The target is the transcriptional regulator SgrR N-terminal HTH domain-containing protein from Vibrio breoganii.

Target sequence: MKPVKLVRFFARLEPYAVHEENAVLLDEVSELLYTTTCYARTLLSDMQKNGWLHWTPKTGRNQRSILKKLYSEADIRRQIAIDFISQKQFEEALEVLQDNQ

Starting nanobody, numbered sequentially along the chain: QVQLVESVGGLVQPGDSLRLSCAASGPTFSSYTMAWFRQVPGKEREFVSHILVDGVTSYADSVEGRFTISRDSAKRTVYLQMNTLAPEDTAAYYCAAKEQGPGYLEFPSSYDSWGQGTLVTVSS

Here is the predicted structure of the unmutated complex.
Amino acid sequence: MKPVKLVRFFARLEPYAVHEENAVLLDEVSELLYTTTCYARTLLSDMQKNGWLHWTPKTGRNQRSILKKLYSEADIRRQIAIDFISQKQFEEALEVLQDNQ
Amino acid sequence: QVQLVESVGGLVQPGDSLRLSCAASGPTFSSYTMAWFRQVPGKEREFVSHILVDGVTSYADSVEGRFTISRDSAKRTVYLQMNTLAPEDTAAYYCAAKEQGPGYLEFPSSYDSWGQGTLVTVSS
């Protein structure tokens, strides 16, 4: 997956404030992400593996888990663009910075 | 910026295990995301694994279940335990470090500091 694609999904978590602990159901998150609960789980795992959020899923059905964003979308976009620029990948950097949708 | 030195790699047989270490010098080790990449000649560096400052780990699909990344803050060292090695794991292995922060951590561009690399050969 391209980094900008994962950032677009992360941006949809806008209702959850940075550094706020949110008790969430996976169904609620999947609605925000406009996707299935199966794919939403994959997306949250990928975001956590990149250090963008912390997510502690609970066992059992209809169990709320804690989701906490660690960085804003803007900070994530900025750092990814800086990293691309450092490797002279300017088109990739521009794609991340100019993606307002 | 942190300086990184990998342990000597090795020549092993298929199915063997090998543990790589990477010693870090410089600023506080605990503020860095640490990673392992590998490179076969003529190919781009491939993500292997990383460990976040908070201890969250990630693995490439090709190594998940066989490799384990860990760190020892007292020794300022990150480790890669490689189990069930196969000929396709033959590569130069590189340790990398990034100061805590957001990023896309499967990409080499996200890392500020790199070790010299160490060769691991799994006989065919």
């Amino acid at each position: 997956m391209k980094p900008v694609k994962l950032v677009r999904f992360f941006a949809r978590l806008e209702p959850y404030a940075v550094h706020e602990e949110n008790a969430v159901l996976l169904d609620e998150v999947s609605e925000l992400l406009y996707t299935t609960t199966c794919y939403a789980r994959t997306l949250l795992s990928d975001m956590q593996k990149n250090g963008w959020l912390h997510w502690t899923p609970k066992t059992g059905r209809n169990q709320r888990s804690i989701l906490k964003k660690l960085y804003s979308e803007a900070d994530i976009r900025r750092q990814i663009a800086i990293d691309f620029i450092s490797q002279k990948q300017f088109e990739e950097a521009l794609e991340v910075l100019q993606d307002n949708q | 910026q942190v300086q990184l030195v990998e342990s000597v790699g090795g020549l092993v047989q298929p199915g063997d295990s090998l543990r790589l270490s990477c010693a870090a010098s410089g600023p506080t080790f605990s503020s860095y995301t640490m990673a392992w990449f590998r490179q076969v000649p003529g190919k781009e560096r491939e993500f292997v694994s990383h460990i976040l400052v908070d201890g969250v780990t990630s693995y490439a699909d090709s190594v998940e279940g066989r490799f384990t990344i860990s760190r020892d803050s007292a020794k300022r060292t990150v480790y890669l335990q490689m189990n069930t090695l196969a000929p396709e794991d033959t590569a130069a292995y590189y340790c990398a470090a990034k100061e805590q922060g957001p990023g896309y951590l499967e990409f080499p561009s996200s890392y500020d500091s790199w070790g010299q690399g160490t060769l691991v050969t799994v006989s065919s």

Every structure and binding outcome here is a prediction, with no experimental measurement behind it.

Step 1 mutates the binder's His50 to Tyr, Thr57 to Trp and Gly103 to Val. The variant is predicted to perform far worse than the best design so far, the starting nanobody. In CDR2, His50 originally hydrogen-bonds to the backbone of target Lys49, which Thr57 only grazes. In CDR3, the Gly103 backbone hydrogen-bonds to target Trp52. The variant cannot be placed reliably on the target. All three side chains grow, so crowding is a plausible cause.

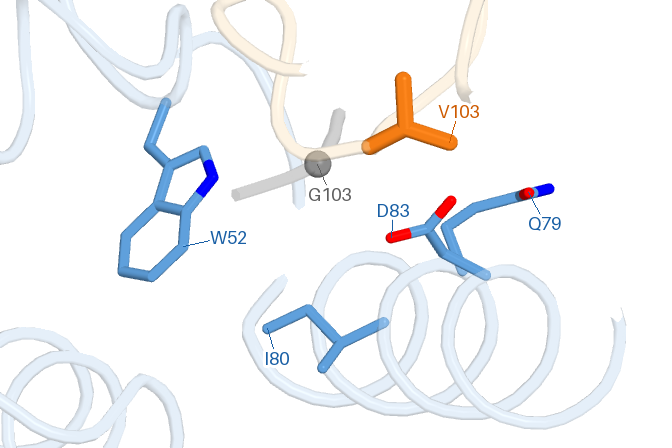
Gly103 to Val near target Trp52, Gln79, Ile80 and Asp83, with old side chains in gray, new ones in orange and target residues in blue. Dashes in these pictures mark polar contacts in a single prediction; only those that persist from model to model count as bonds in the text.

Step 2 changes Thr57 to Ala, Tyr104 to Phe and Ser110 to Lys. Predicted binding worsens sharply. Thr57 and Ser110 make only slight contact, with target Lys49 and Asp83 respectively. Tyr104 does much more, hydrogen-bonding to the backbone of target Met1 and lying against Pro3, Trp52 and Ile80. Phe lacks the hydroxyl, which may matter, but there is no dependable complex to inspect.

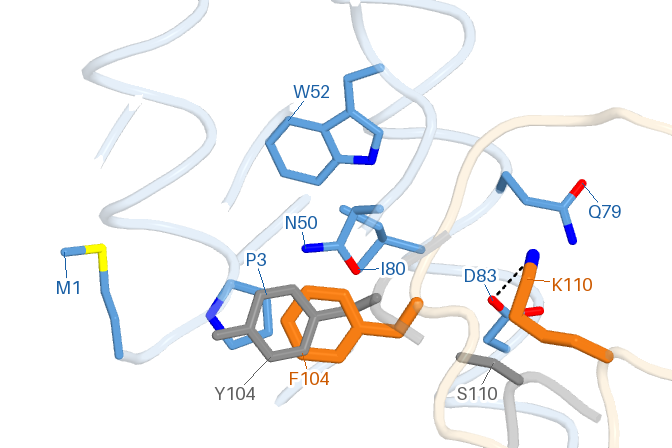
Tyr104 to Phe and Ser110 to Lys, with target Met1, Pro3, Trp52, Ile80 and Asp83.

Step 3 combines Lys98 to Asn, Phe107 to Ile and Ser109 to Arg. With the best design so far as reference, the prediction is much worse. Binder Lys98 initially brushes target Gln79 and Asp83, Phe107 rests on Pro3 and Phe84, and Ser109 sits against Asp83 and Gln87. An arginine could in principle pair with that aspartate, but the variant finds no convincing binding position.

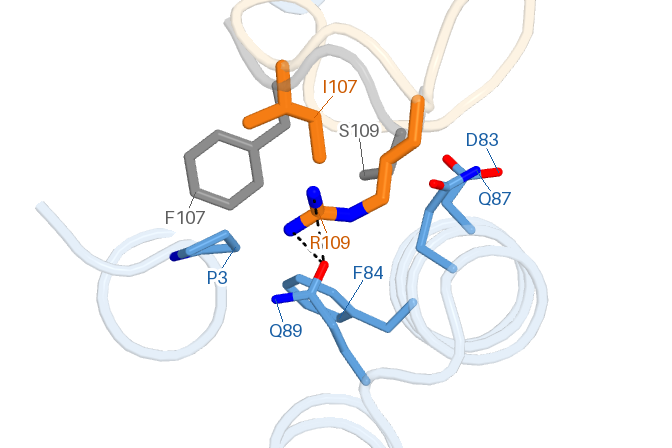
Ser109 to Arg and Phe107 to Ile, with target Pro3, Asp83, Phe84 and Gln87.

Step 4, Leu52 to Trp with Phe107 to Leu, is predicted to leave a much poorer binder than the best design so far. Leu52 lightly touches target Gln48, Lys49 and Gly51, and its replacement settles against Gly51. Leu107 keeps the contacts with target Pro3 and Phe84. Elsewhere, binder Ser109 loses target Asp83, and binder Glu106 comes close to target Asp46. Repulsion between those acidic side chains may contribute to the drop.

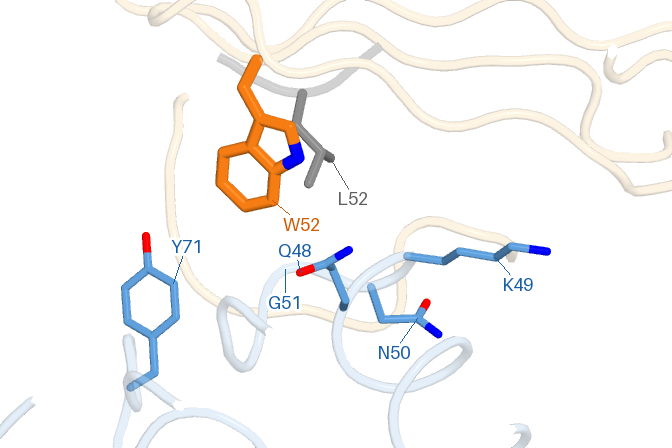
Binder Leu52 to Trp, with target Gln48, Lys49, Asn50, Gly51 and Tyr71.

Step 5 takes Ser58 to Gly, Tyr104 to Phe and Ser109 to Thr. The predicted effect on binding is strongly negative. Without a side chain, binder position 58 retains only a faint contact with target Lys49. Phe104 still meets target Pro3, Trp52 and Ile80 and adds Asn50, but the hydrogen bond to Met1 is gone. Thr109 keeps target Gln87 and loses Asp83. Any of these losses could contribute.

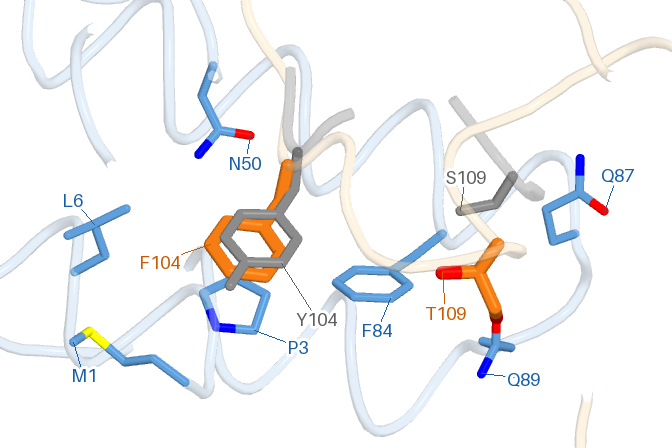
Tyr104 to Phe and Ser109 to Thr, with target Met1, Pro3, Asn50 and Gln87.

Step 6 joins Ser58 to Gly, Gly103 to Met and Ser109 to Thr. This variant is expected to perform far below the best design so far. Its placement on the target is uncertain, whereas step 5, which shares two of the mutations, still gives an interpretable complex. That casts suspicion on Met103, a long side chain added where the binder's backbone approaches target Trp52.

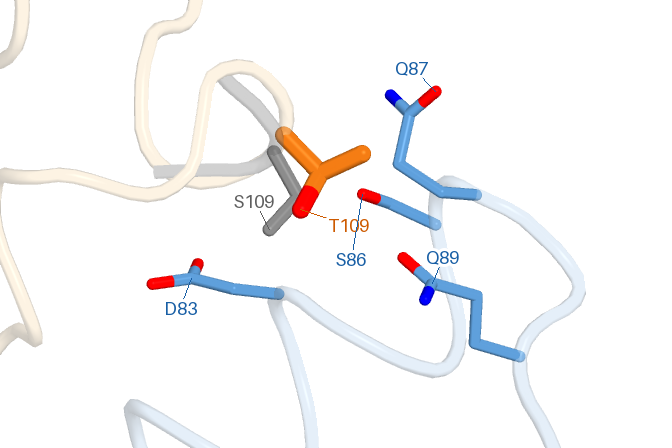
Ser109 to Thr near target Asp83, Ser86, Gln87 and Gln89, with the variant laid onto the earlier design's pose.

Step 7 mutates Val56 to Thr, Ser58 to Tyr and Tyr104 to Asn. Modelled binding deteriorates greatly. Val56 and Ser58 originally lie against target Gln48 and Lys49 respectively, and no reliable arrangement emerges for their replacements. Asn104 can form hydrogen bonds, but it is probably too short and polar to replace an aromatic ring among target Pro3, Trp52 and Ile80.

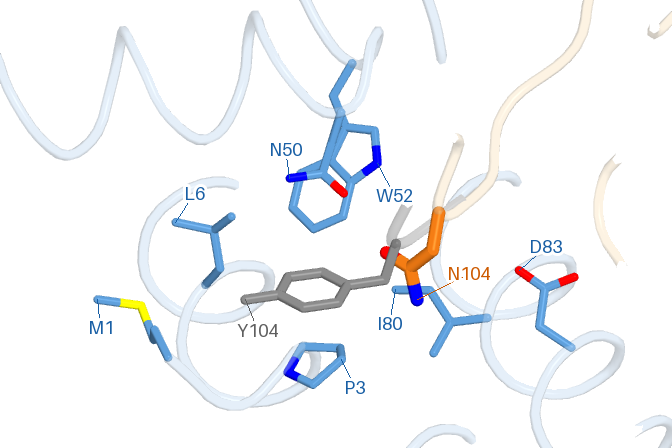
Tyr104 to Asn, with target Met1, Pro3, Leu6, Trp52 and Ile80.

Step 8 sets Leu52 to Gly, Gln100 to Leu and Ser109 to Thr. Relative to the best design so far, the computed result is far worse. Binder Gly52 has no persistent target contact, and Leu100 skims target Tyr71 just as Gln100 does. Thr109 gives up target Asp83 but hydrogen-bonds to Gln87, while binder Phe107 gains contact with Asp83. These mixed changes do not readily explain so large a decline.

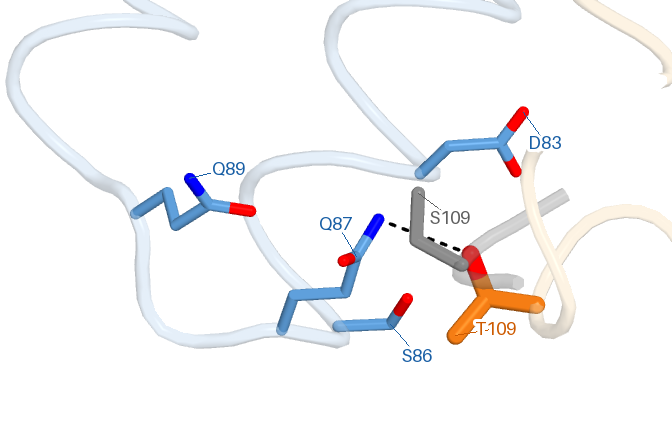
Ser109 to Thr, with target Asp83, Ser86, Gln87 and Gln89.

Step 9, Leu52 to Gln, Gly101 to Lys and Pro102 to Ile, is predicted to give a far weaker binder. In the best design so far, Gly101 grazes target Tyr71, and Pro102 nestles against Tyr71, Ile76 and Gln79. The variant has no trustworthy bound position. Replacing both a glycine and a proline could reshape CDR3, but that cannot be separated from the CDR2 mutation.

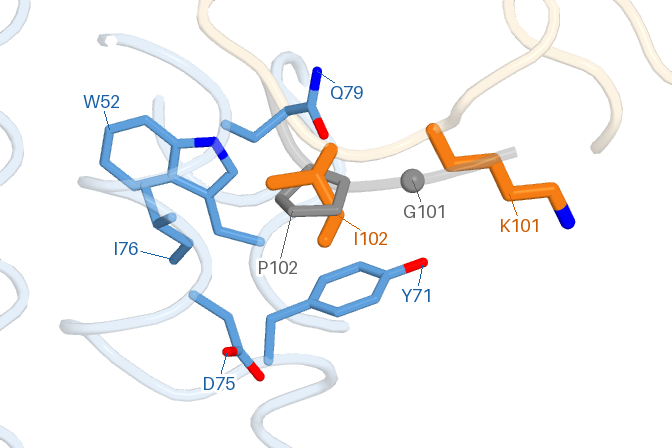
Pro102 to Ile and Gly101 to Lys, with target Tyr71, Asp75, Ile76 and Gln79.

Step 10 changes Leu52 to Tyr, Ser58 to Gly and Tyr104 to Leu. The computed effect on binding is heavily negative, and the complex is too uncertain to read. Leu104 preserves hydrophobic character but has neither the flat ring nor a hydroxyl for the backbone of target Met1. Gly58 also removes the side chain that meets target Lys49, so both loops may suffer.

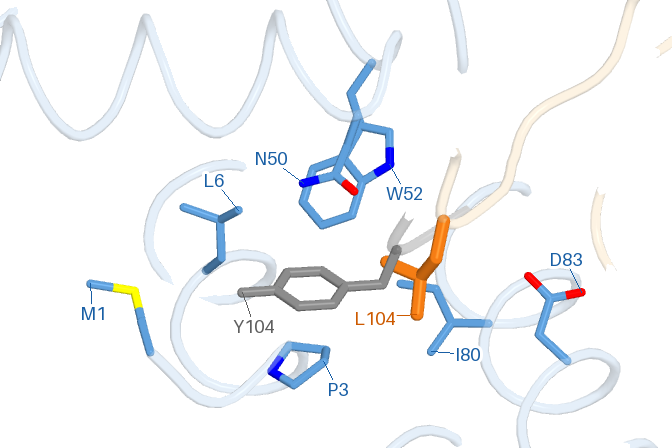
Tyr104 to Leu, with target Met1, Pro3, Leu6, Trp52 and Ile80.

Step 11 pairs His50 to Phe with Leu52 to Arg. The variant is predicted to perform worse than the best design so far, though by less than the earlier ones. Binder Phe50 rests against target Lys49 but cannot make the histidine's hydrogen bond to its backbone. Binder Arg52 gains a hydrogen bond to the backbone of target Gln48 and lies against Gly51. The new contacts apparently fail to compensate.

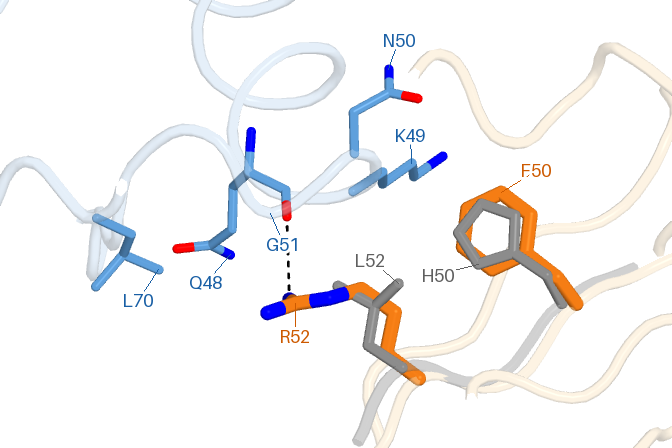
Leu52 to Arg and His50 to Phe, with target Gln48, Lys49, Asn50 and Gly51.

Step 12 mutates Gly103 to Tyr and Ser109 to Ala. Predicted binding falls steeply. Tyr103 keeps the backbone hydrogen bond to target Trp52 and adds contact with Gln79, but neighboring binder Tyr104 loses target Ile80. Ala109 touches target Gln87 and no longer Asp83. Position 103 can therefore hold a side chain in a modelled complex, though perhaps at the cost of shifting its neighbor.

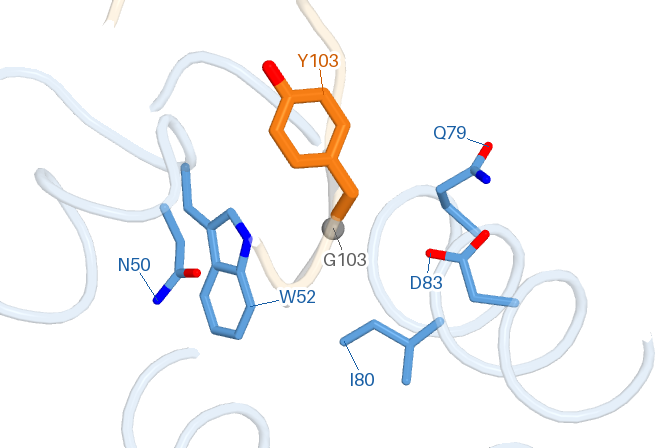
Gly103 to Tyr, with target Asn50, Trp52, Gln79, Ile80 and Asp83.

Step 13 combines Leu52 to Ile and Tyr104 to Thr. Against the best design so far, the prediction is far worse, with no credible placement on the target. The first mutation is conservative and affects a light contact. The second is the likelier cause, since threonine offers a hydroxyl without the ring that lets tyrosine span the target's Met1, Pro3, Trp52 and Ile80.

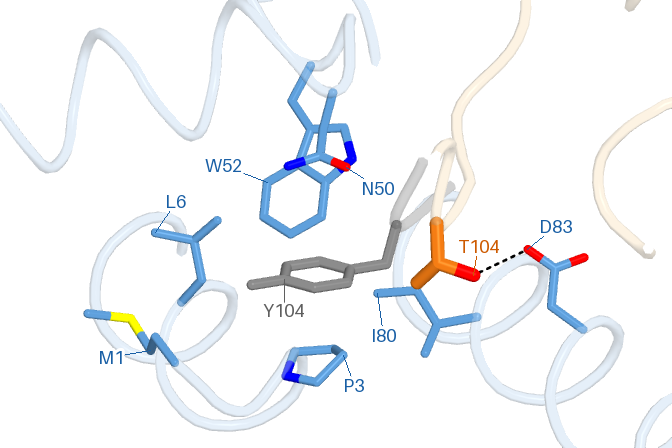
Tyr104 to Thr, with target Met1, Pro3, Leu6, Trp52 and Ile80.

Step 14, Tyr104 to Phe with Ser109 to Thr, is expected to leave a much poorer binder. Phe104 contacts target Pro3, Asn50 and Trp52 but loses both Ile80 and the hydrogen bond to Met1. Thr109 meets only target Gln87. This is step 5 with Ser58 intact, so Gly58 is not needed for the decline, although the two remaining mutations are not separated.

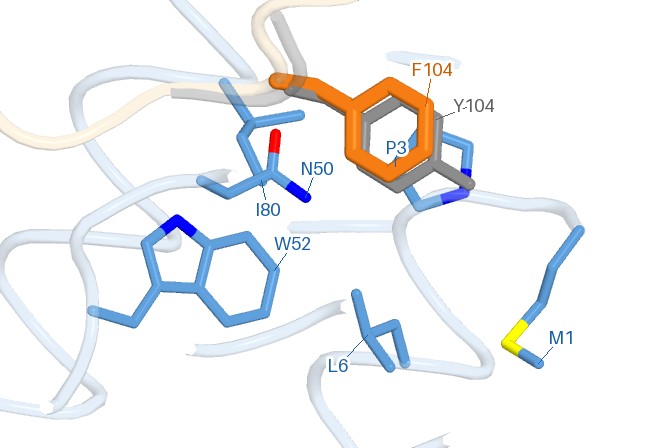
Tyr104 to Phe, with target Met1, Pro3, Asn50, Trp52 and Ile80.

Step 15 takes Thr57 to Phe, Ser58 to Asn and Phe107 to Leu. The predicted effect on binding is positive, and the variant becomes the best design so far, with all three mutations carried forward. Phe57 still only grazes target Lys49, and Asn58 maintains the contact with it. Leu107 keeps target Phe84 but releases Pro3, while binder Tyr104 newly reaches target Leu6. The smaller leucine may let the tyrosine settle differently. However, Leu107 is also in the step 4 variant, and no single mutation can be credited.

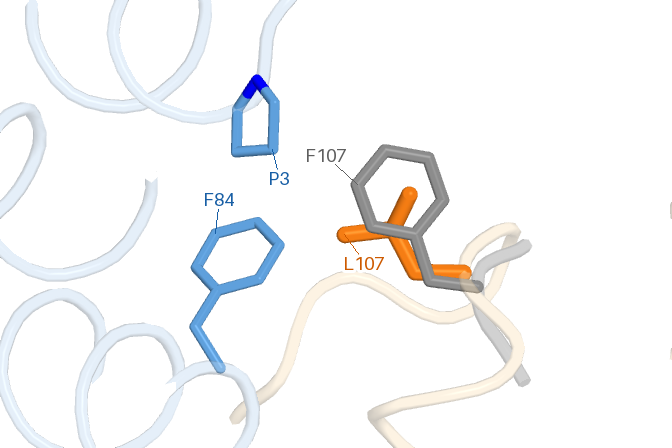
Phe107 to Leu, with target Pro3 and Phe84.

Step 16 changes Asn58 to Thr, Gly103 to Asn and Leu107 to Met. The variant is predicted to perform far worse than the new best design so far. It has no dependable binding position, so the fate of the contacts with target Lys49, Trp52 and Phe84 is unclear. A polar side chain at binder position 103 now accompanies a large drop, as hydrophobic and aromatic ones do earlier.

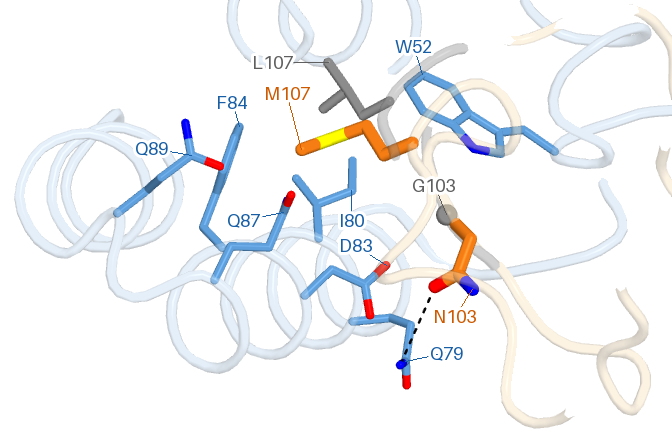
Gly103 to Asn and Leu107 to Met, with target Trp52, Gln79, Ile80 and Phe84.

Step 17 mutates Gly101 to Leu and Pro102 to Met. Predicted binding improves, and both mutations join the best design so far. Leu101 lightly touches target Asn50, Gly51 and Tyr71. Met102 retains the proline's contacts with target Tyr71, Asp75, Ile76 and Gln79 and extends to Gly51 and Trp52, suggesting that a long, flexible side chain fills this patch more fully.

The rest of CDR3 gains too. Binder Lys98 forms a salt bridge with target Asp83, binder Gln100 lies against target Gln79, and the Gly103 backbone hydrogen-bonds to the backbone of target Asn50. The loop appears to seat better as a whole, and the credit belongs to the pair.

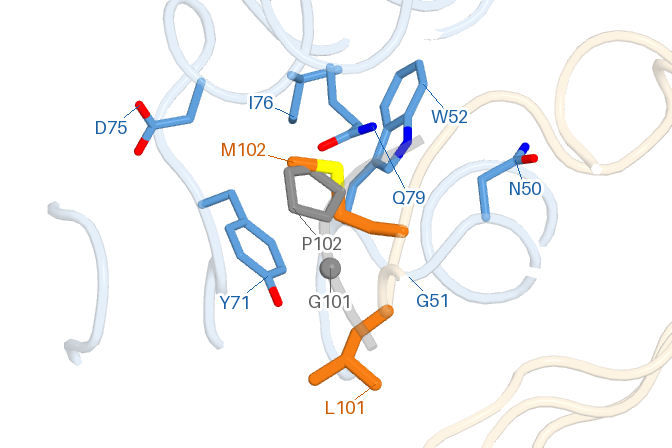
Pro102 to Met and Gly101 to Leu, with target Gly51, Trp52, Tyr71, Ile76 and Gln79.

Step 18 combines Gly103 to Ser, Tyr104 to Phe and Ser110 to Gly. The computed result is far worse than the best design so far, and the variant cannot be positioned with confidence. Ser110 has only a marginal contact with target Asp83 to lose. More probably, serine disturbs the backbone bonds to target Asn50 and Trp52, or the missing hydroxyl loosens the hold on Met1.

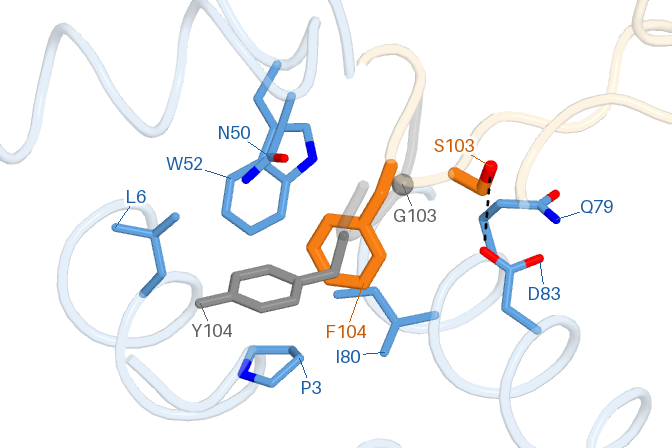
Tyr104 to Phe and Gly103 to Ser, with target Pro3, Leu6, Asn50, Trp52 and Ile80.

Step 19, Val56 to Ala, Gly103 to Asp and Tyr104 to Arg, is predicted to leave a far poorer binder, with no reliable complex. Ala56 shortens a side chain that lies against target Gln48 and Lys49. The other mutations bring charges to the stretch that meets target Trp52, Pro3, Leu6 and Ile80, a largely nonpolar surface where burying them is probably costly.

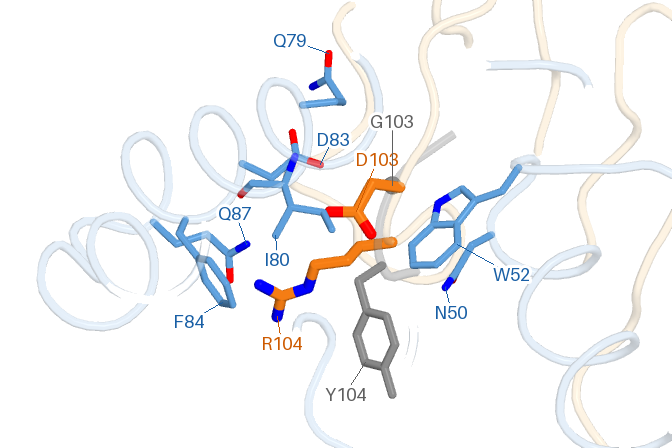
Tyr104 to Arg and Gly103 to Asp, with target Asn50, Trp52, Ile80 and Asp83.

The best design overall comes from step 17 and carries Thr57 to Phe, Ser58 to Asn, Gly101 to Leu, Pro102 to Met and Phe107 to Leu. It is predicted to bind far better than the start, with a confidently modelled interface.

Final sequence: QVQLVESVGGLVQPGDSLRLSCAASGPTFSSYTMAWFRQVPGKEREFVSHILVDGVFNYADSVEGRFTISRDSAKRTVYLQMNTLAPEDTAAYYCAAKEQLMGYLELPSSYDSWGQGTLVTVSS

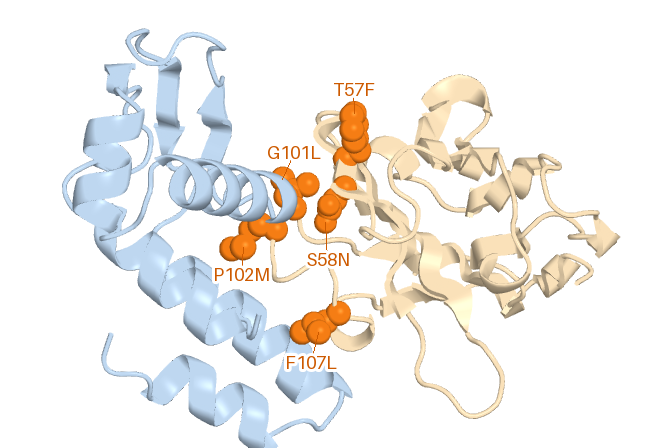
The whole final complex, with the target in pale blue, the binder in pale orange and side chains that differ from the start as orange spheres.

Against this target, the predictions favor an interface carried mainly by CDR3. Binder position 102 suits a long, flexible hydrophobic side chain, with Met reaching from target Gly51 and Trp52 to Tyr71, Asp75, Ile76 and Gln79, and with Leu101 beside it. Gly103 bonds through its backbone to target Asn50 and Trp52, and the Leu105 backbone also bonds to Asn50. Tyr104 supplies both a ring for target Pro3, Leu6 and Ile80 and a hydrogen bond to the Met1 backbone. Around this core, binder Leu107 covers target Phe84, positively charged Lys98 pairs with Asp83, Gln100 meets Gln79, and small Ser109 meets Gln87.

In CDR2, the favored residues gather around target Gln48 and Lys49. Binder His50 hydrogen-bonds to the Lys49 backbone, Val56 lies against both target residues, and Asn58 hydrogen-bonds to Lys49 in the final model.

The predictions argue against replacing binder Gly103 or Tyr104, even with Ser or Phe respectively. Variants that alter binder His50, Leu52 or Ser109 also all fare worse, and bringing binder Glu106 near target Asp46 looks unfavorable. Since every step changes several residues, these preferences are inferred from combinations, and they are best supported where different substitutions repeatedly give the same result.